Designing a minibinder against a Methanohalophilus cell surface protein

How can a small protein grip a surface built largely of β-strands? Exposed backbone groups need hydrogen-bond partners at the right spacing, while the side chains alongside must fit among aromatic, aliphatic and polar neighbours. The target here is a cell surface protein from Methanohalophilus, or possibly one domain of it.

Target sequence: MADTLTVDGSQGADYRSMQQAVNNATSGDTILVYPGNYTESVYINKKLTIISKSGNPADTIVNAAIISDRHHIETDDVFNVNADGVVISGFTSFFHSKSH

Starting binder sequence: PNEYILGFMIDRREVTKKKTVLYIKVHLFKNGKLIDTKKLKLTDKDPFKTAKFTTKDGYKLVATARIKNKRIEFFARDQNGNVFKVFSIKLSIN

A model of the two together, with the target as the first chain:
């Protein structure tokens, strides 16, 4: 039996982070991520479908978590997929640049 | 000053025992408004693709997607030629 788990940084969803949803999911579940700005490294060892709710490319933003040992700043993988059949769709990551 | 944003969207990923196919959309926003979109298709045989943007006011940005060592990596190059890793997705087989 497949379930749908919801993620939102607000208080209206099952979970506040994608990783919490993954941890509580059963293989074959769908994780539906509400619009928002998420900074995390998600480790996925189950067959899951992780999709944005709206399908709008700009409203469900993911950012790499920073791995730092004081003076060395590196980014982790946003999704770490260690299972077959994992679907990830509808997430956007941004790079900011300014003129002048 | 103008603010430019590149949005890297994973549109669809197809993985089989024989091949990986990855469809990516790169969106360019100027001051919060979507002004361009380019599509990239990466495969095991063509695992490195760029999307080059030149705005009407001459501002240049380059978006790059690469499949290497079981990772999908996304890079941006700014007007000054500096290259930044934006994010990555690690793909492993259990």
């Amino acid at each position: 039996m497949a379930d749908t788990l919801t993620v939102d940084g607000s208080q209206g969803a099952d979970y506040r982070s994608m990783q919490q949803a993954v941890n509580n999911a059963t293989s074959g579940d769908t994780i539906l991520v509400y619009p928002g700005n998420y900074t995390e490294s998600v480790y996925i060892n189950k067959k899951l479908t992780i999709i944005s709710k709206s399908g709008n490319p700009a409203d469900t933003i993911v950012n790499a978590a920073i791995i730092s040992d004081r003076h060395h700043i590196e980014t982790d993988d946003v999704f770490n997929v260690n299972a077959d059949g994992v679907v990830i769709s509808g997430f956007t990551s941004f790079f900011h640049s300014k003129s002048h | 000053p103008n603010e430019y944003i590149l949005g890297f969207m994973i549109d669809r990923r197809e993985v089989t025992k024989k091949k990986t196919v990855l469809y990516i959309k790169v969106h360019l926003f100027k001051n919060g408004k979507l002004i361009d979109t380019k599509k990239l298709k990466l495969t095991d045989k063509d695992p490195f693709k760029t999307a080059k943007f030149t705005t009407k006011d001459g501002y240049k940005l380059v978006a790059t997607a690469r499949i290497k060592n079981k990772r999908i990596e996304f890079f941006a190059r700014d007007q000054n030629g500096n290259v930044f890793k934006v994010f990555s997705i690690k793909l492993s087989i259990n």

All structures and binding effects described here are computed, and none has been measured in a laboratory.

In the starting model, the binder's first strand pairs with the target's backbone between Gly90 and Ser99, and its seventh strand does so between the target's Val78 and Val81. Each mutant makes one replacement in the best design so far, initially the starting design, and is compared with it.

Binder Tyr59, in the fifth strand, hydrogen-bonds to the target's Ser97 and Lys98 backbone and rests against Lys98 and Ser99. What happens with aspartate in place of Tyr59?

Result: The mutant is predicted to bind much more weakly and is set aside. Its position on the target is uncertain. Aspartate probably lacks both the reach for those hydrogen bonds and the ring's packing surface.

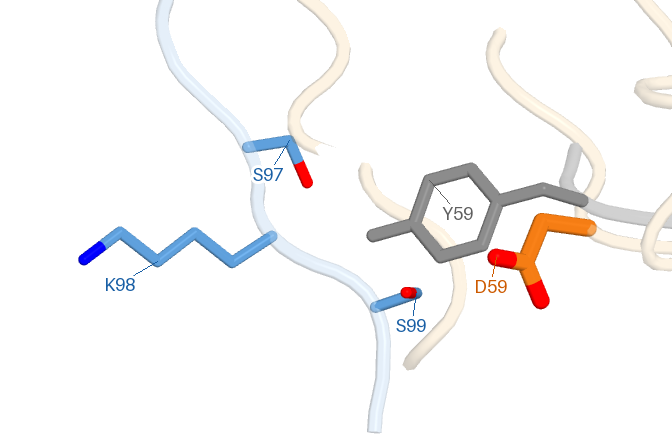
Aspartate (orange) in place of Tyr59 (gray), overlaid on the earlier pose, with target Ser97, Lys98 and Ser99 in blue. Here and below, any dashes link polar atoms that lie close in one sampled model; the text follows the consensus of the predictions, so the two can differ.

Binder Ser88, in the seventh strand, hydrogen-bonds to target Asp77 and pairs with the backbone of Val78. How does isoleucine in place of Ser88 fare?

Result: It comes out far behind in the prediction, so serine stays. No reliable complex emerges. Isoleucine has no hydroxyl to offer Asp77, and a hydrocarbon likely makes a poor neighbour for that carboxylate.

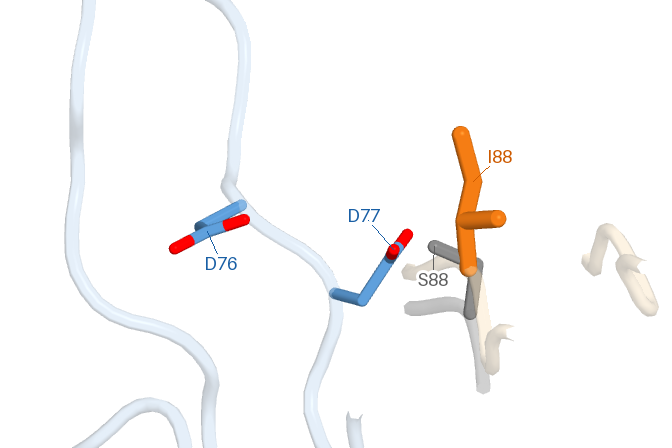
Isoleucine in place of Ser88, with target Asp76 and Asp77.

Binder Phe8, in the first strand, pairs with target Ser93 through its backbone. Does isoleucine in place of Phe8 matter?

Result: The replacement is predicted to diminish binding and is dropped. The binding arrangement is unresolved. Isoleucine has the same backbone groups, so the original contact does not explain the loss.

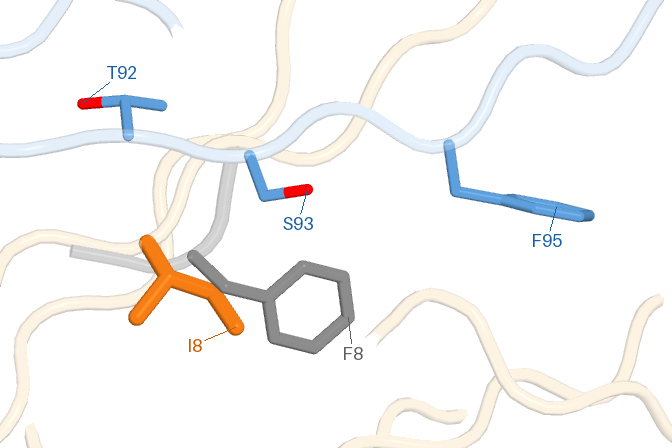
Isoleucine in place of Phe8, overlaid on the earlier pose, with target Thr92, Ser93 and Phe95.

Binder Ile89, in the seventh strand, lies against target Phe79. What does methionine in place of Ile89 do?

Result: The mutant is a far poorer predicted binder and is discarded. The model cannot place it with confidence. Both residues are hydrophobic, but flexible methionine may not reproduce the shape and strand preference of β-branched isoleucine.

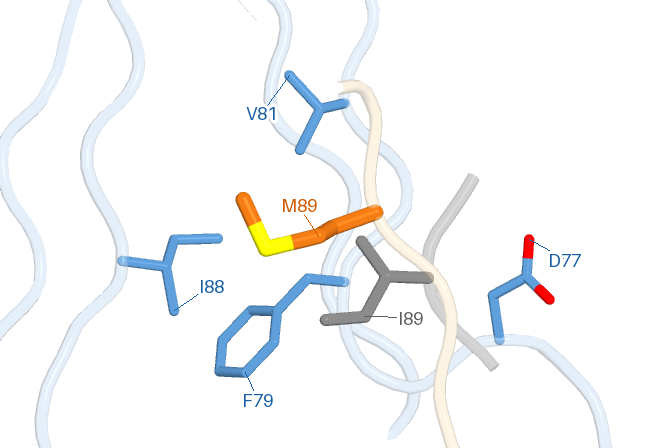
Methionine in place of Ile89, with target Asp77, Phe79, Val81 and Ile88.

Back at binder Phe8, the backbone partner of target Ser93, what is the effect of a polar residue, glutamine in place of Phe8?

Result: It is expected to hurt binding, and phenylalanine remains. No dependable contacts can be read. Since hydrophobic isoleucine also falls short, polarity alone is unlikely to be the cause.

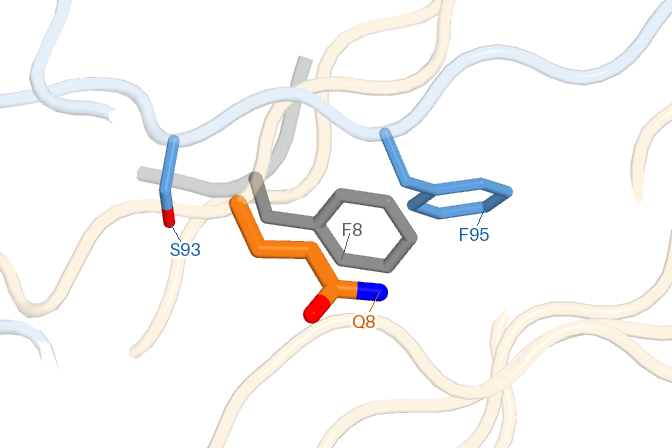
Glutamine in place of Phe8, with target Ser93 and Phe95.

Valine in place of Ile89 keeps the β-branch but removes a carbon from the binder side chain that meets target Phe79. How does it compare?

Result: It comes out behind in the prediction and is not kept. Its placement is doubtful. Together with methionine, this suggests that the position needs both isoleucine's branching and its full volume.

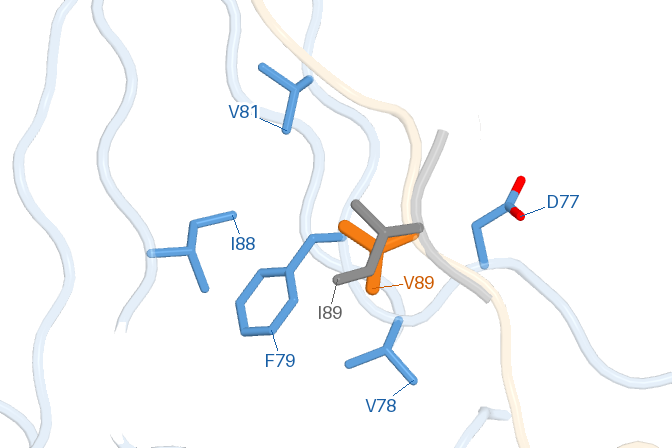
Valine in place of Ile89, overlaid on the earlier pose, with target Asp77, Val78, Phe79, Val81 and Ile88.

Binder Arg71, in the sixth strand, leans on target Asp77 and forms a salt bridge with it. What follows from tyrosine in place of Arg71?

Result: Predicted binding is greatly diminished, so arginine stays. The model settles on no clear complex. Neutral tyrosine cannot balance the aspartate's charge, which is the likely cost.

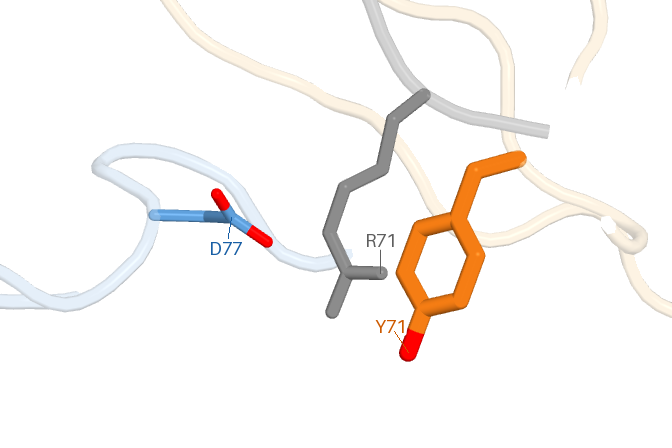
Tyrosine in place of Arg71, with target Asp77.

Binder Ser92, in the loop after the seventh strand, pairs with the backbone of target Val81 and hydrogen-bonds to target Asn82. How does threonine in place of Ser92 perform?

Result: It is predicted to bind much more weakly and is rejected. Its bound geometry is uncertain. Threonine retains the hydroxyl, so its extra methyl may crowd the site or alter the backbone's preferred shape.

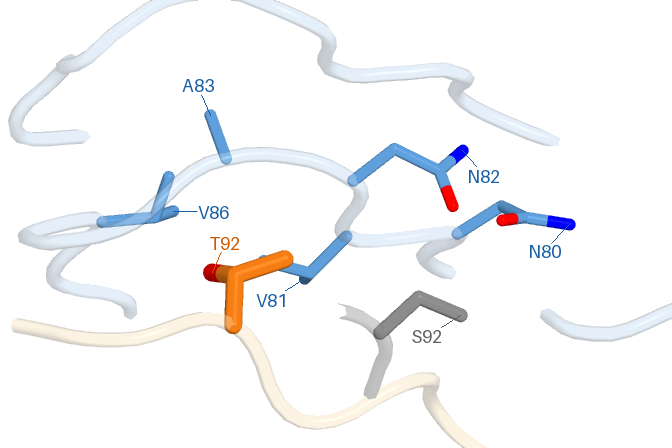
Threonine in place of Ser92, overlaid on the earlier pose, with target Asn80, Val81, Asn82, Ala83 and Val86.

Lysine in place of Phe8 puts a long, positively charged side chain where the binder's backbone meets target Ser93. What is the outcome?

Result: This mutant is a poorer predicted binder and is left behind, with no trustworthy placement. Aliphatic, polar and charged replacements all lose here, suggesting that the ring itself matters, perhaps by supporting the binder's fold.

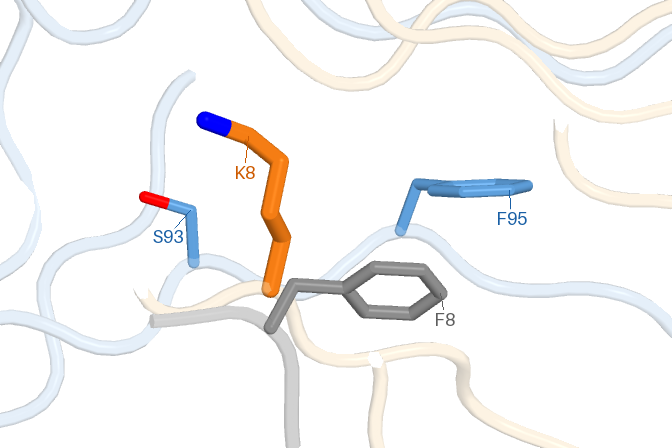
Lysine in place of Phe8, with target Ser93 and Phe95.

Binder Lys90, in the seventh strand, lies along target Asp77 and Asn80 and makes backbone hydrogen bonds with Phe79 and Val81. What about glycine in place of Lys90?

Result: The replacement is expected to hurt binding and is not adopted. The complex is poorly defined. Glycine removes the side chain and its charge, and its flexibility probably loosens the paired strand.

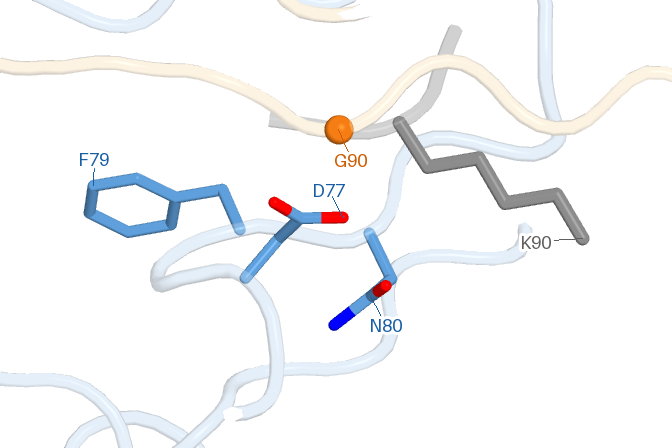
Glycine in place of Lys90, with target Asp77, Phe79 and Asn80.

Binder Lys85, also in the seventh strand, only grazes target Thr75. What does alanine in place of Lys85 bring?

Result: It comes out far behind in the prediction, and lysine is retained. No convincing bound structure appears. So marginal a contact does not account for so large an effect.

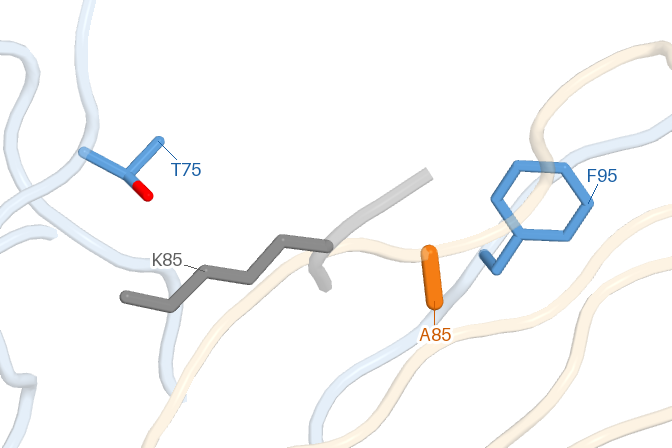
Alanine in place of Lys85, overlaid on the earlier pose, with target Thr75 and Phe95.

Leucine in place of Ser88 introduces a hydrophobic residue without a β-branch where the binder hydrogen-bonds to target Asp77 and the Val78 backbone. How does it do?

Result: It is predicted to diminish binding, so serine again stays. Its contacts are unresolved. Leucine costs less than isoleucine, but both add bulk and remove the hydroxyl, pointing to a need for a small hydrogen-bond donor.

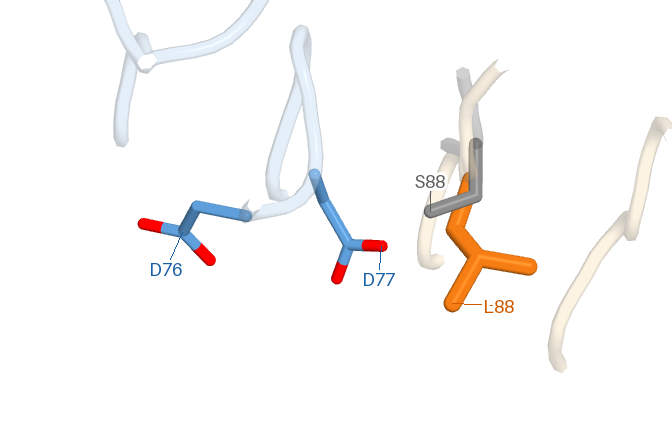
Leucine in place of Ser88, with target Asp76 and Asp77.

Binder Ile5, in the first strand, sits against target Phe94 and His96. What happens with alanine in place of Ile5?

Result: The mutant is predicted to bind much more tightly and becomes the best design so far. Ala5 touches His96 but no longer Phe94. Elsewhere, binder Ile10 gains contact with target Ile88, and binder Val86 shifts from target Phe95 to Ser93. The smaller side chain may relieve crowding against the rings and let the strands seat better.

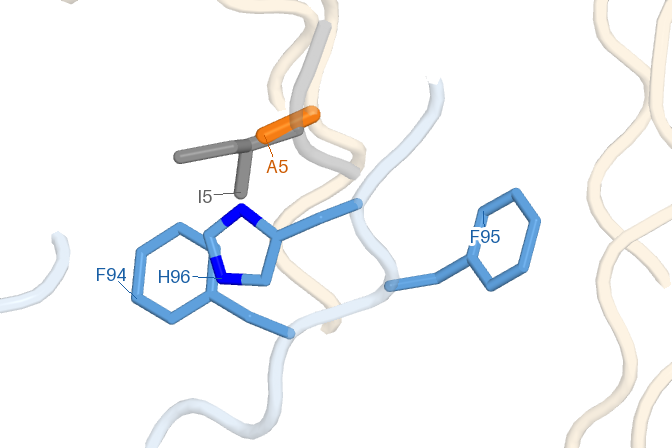
Alanine in place of Ile5, with target Phe94, Phe95 and His96.

In the design carrying Ala5, binder Phe87 of the seventh strand contacts target Val78 and Ser93. What is the effect of methionine in place of Phe87?

Result: It is predicted to boost binding and is carried forward alongside Ala5. Met87 touches the same target residues, so the contacts alone give no explanation. A flexible chain may fit this spot more comfortably than a rigid ring.

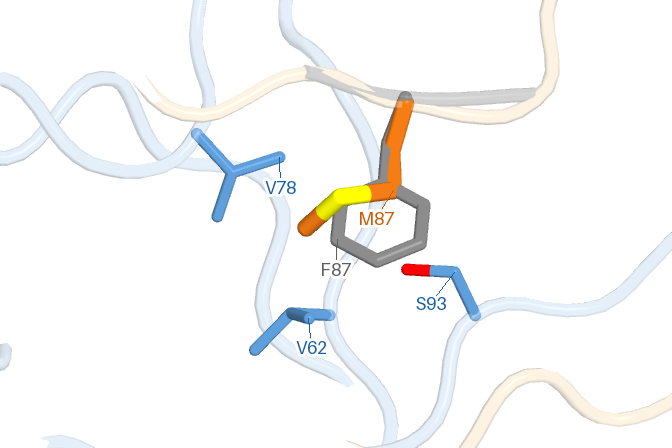
Methionine in place of Phe87, with target Val62, Val78 and Ser93.

Binder Met9, in the first strand, rests on target Pro57 and Gly90. How does tyrosine in place of Met9 compare?

Result: Predicted binding is about the same, and methionine stays. Tyr9 keeps both partners, while binder Leu91 loses its contact with target Val81. This patch appears to accept either a ring or a flexible chain.

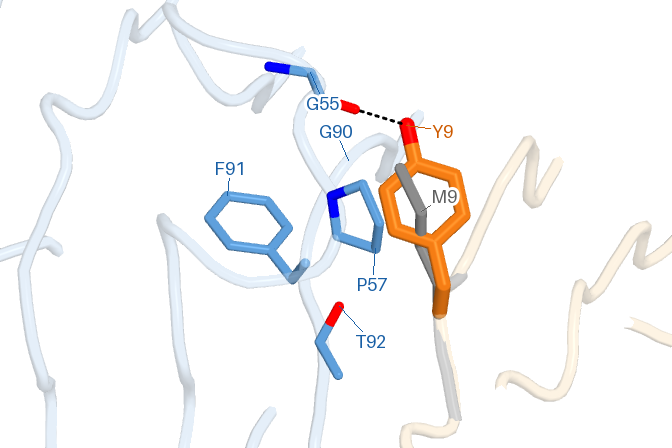
Tyrosine in place of Met9, with target Gly55, Pro57, Gly90, Phe91 and Thr92.

Binder Arg13, in the first strand, hydrogen-bonds to the backbone of target Val86 in the starting model but has no consistent partner in the best design so far. What does leucine in place of Arg13 do?

Result: The mutant is a better predicted binder, and Leu13 joins Ala5 and Met87. Leucine nestles against target Ile88 and pairs with its backbone. Binder Arg12 also gains contact with target Val87, and binder Val15 with target Val81. A hydrophobic partner for Ile88 plausibly draws this stretch of strand onto the target.

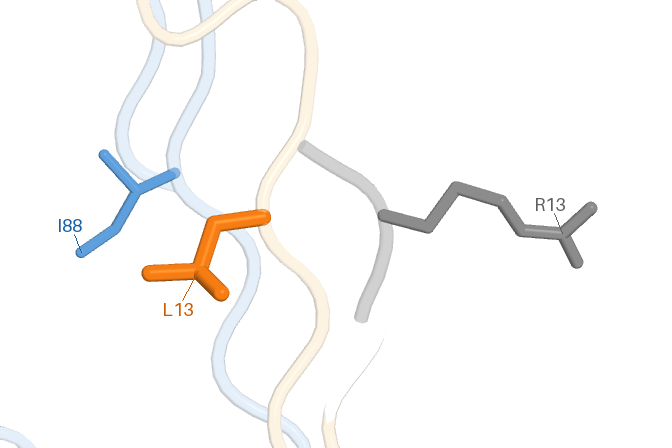
Leucine in place of Arg13, with target Ile88.

Binder His27, in the second strand, lies against target Pro57. What follows from phenylalanine in place of His27?

Result: The two designs come out roughly level in the prediction, so histidine is kept. Phe27 also meets Pro57, and binder Met9 gains contact with target Thr92. Either flat ring seems able to cover the proline.

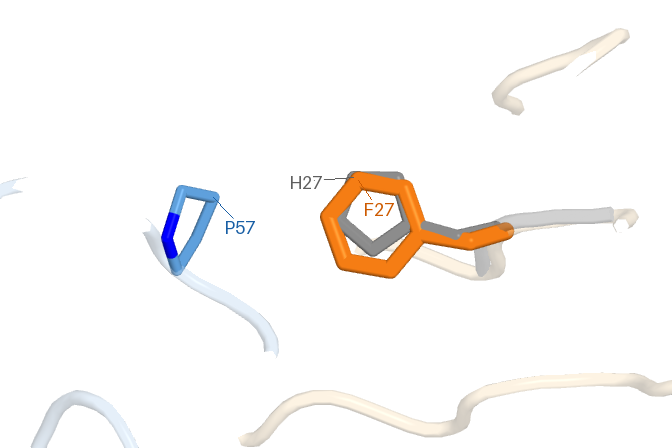
Phenylalanine in place of His27, with target Pro57.

Binder Thr16, in the first strand, just brushes target Asp84 and Gly85. How does tyrosine in place of Thr16 fare?

Result: Predicted binding is essentially unchanged, and threonine remains. Tyr16 settles against Gly85. Binder Ile93 gains a backbone hydrogen bond with target Val81, while binder Leu91 loses its contact there. The gains and the loss may offset each other.

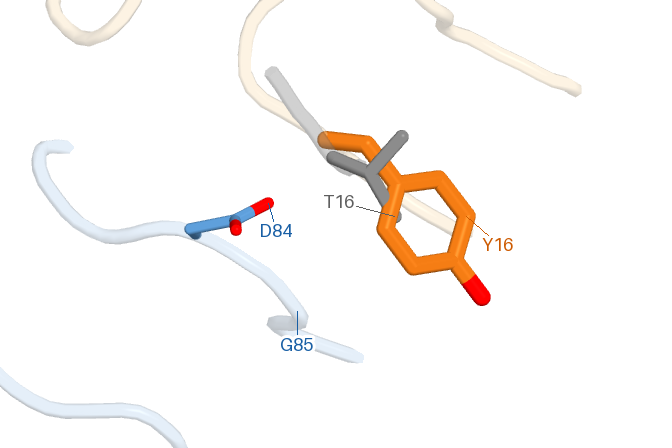
Tyrosine in place of Thr16, with target Asp84 and Gly85.

Binder Glu3, in the first strand, runs alongside target Lys98. What happens with phenylalanine in place of Glu3?

Result: It is expected neither to help nor to hurt appreciably, and glutamate stays. Phe3 lies against the same lysine, which suggests that a negative charge is not essential here.

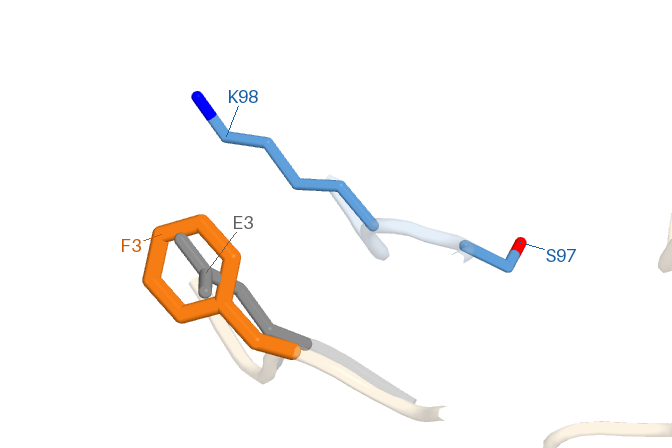
Phenylalanine in place of Glu3, with target Ser97 and Lys98.

The best design overall carries alanine in place of Ile5, leucine in place of Arg13 and methionine in place of Phe87. It is predicted to bind far more tightly than the starting design, and its interface is modelled with confidence.

Final binder sequence: PNEYALGFMIDRLEVTKKKTVLYIKVHLFKNGKLIDTKKLKLTDKDPFKTAKFTTKDGYKLVATARIKNKRIEFFARDQNGNVFKVMSIKLSIN

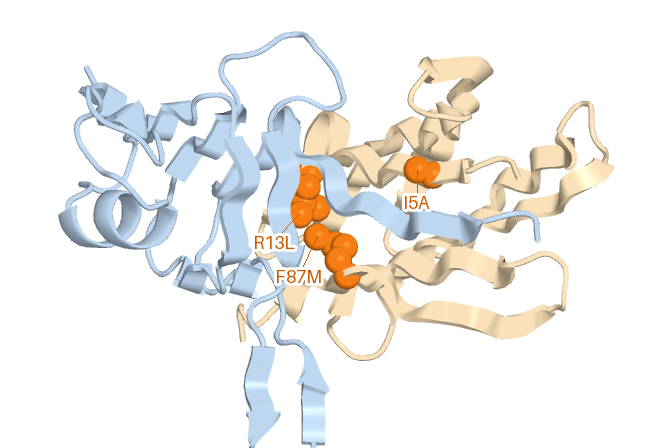
The whole final complex, with the target pale blue, the binder pale orange, and binder Ala5, Leu13 and Met87 as orange spheres.

The predictions favor a binder that pairs with this target's backbone along two strands, the first following the target from Gly85 to Ser99 and the seventh from Val78 to Val81. On the binder's first strand, they favor a small side chain at position 5 beside target His96, phenylalanine at 8, and a hydrophobic residue such as leucine at 13 against target Ile88. On the seventh, they favor methionine at 87 against target Val78 and Ser93, and isoleucine at 89 against target Phe79.

The target's polar patches appear to want matching partners: binder Arg71, Ser88 and Lys90 around target Asp77, binder Ser92 beside target Asn80 and Asn82, and binder Tyr59 reaching target Ser97. Binder Lys85 is also preferred over alanine, for unclear reasons. Binder positions 3, 9, 16 and 27 each tolerate the aromatic replacement tried, without predicted benefit. The predictions argue against removing the charged or hydrogen-bonding partners of target Asp77, giving up the binder's rings at 8 and 59, or treating similar residues as interchangeable at binder positions 89 and 92.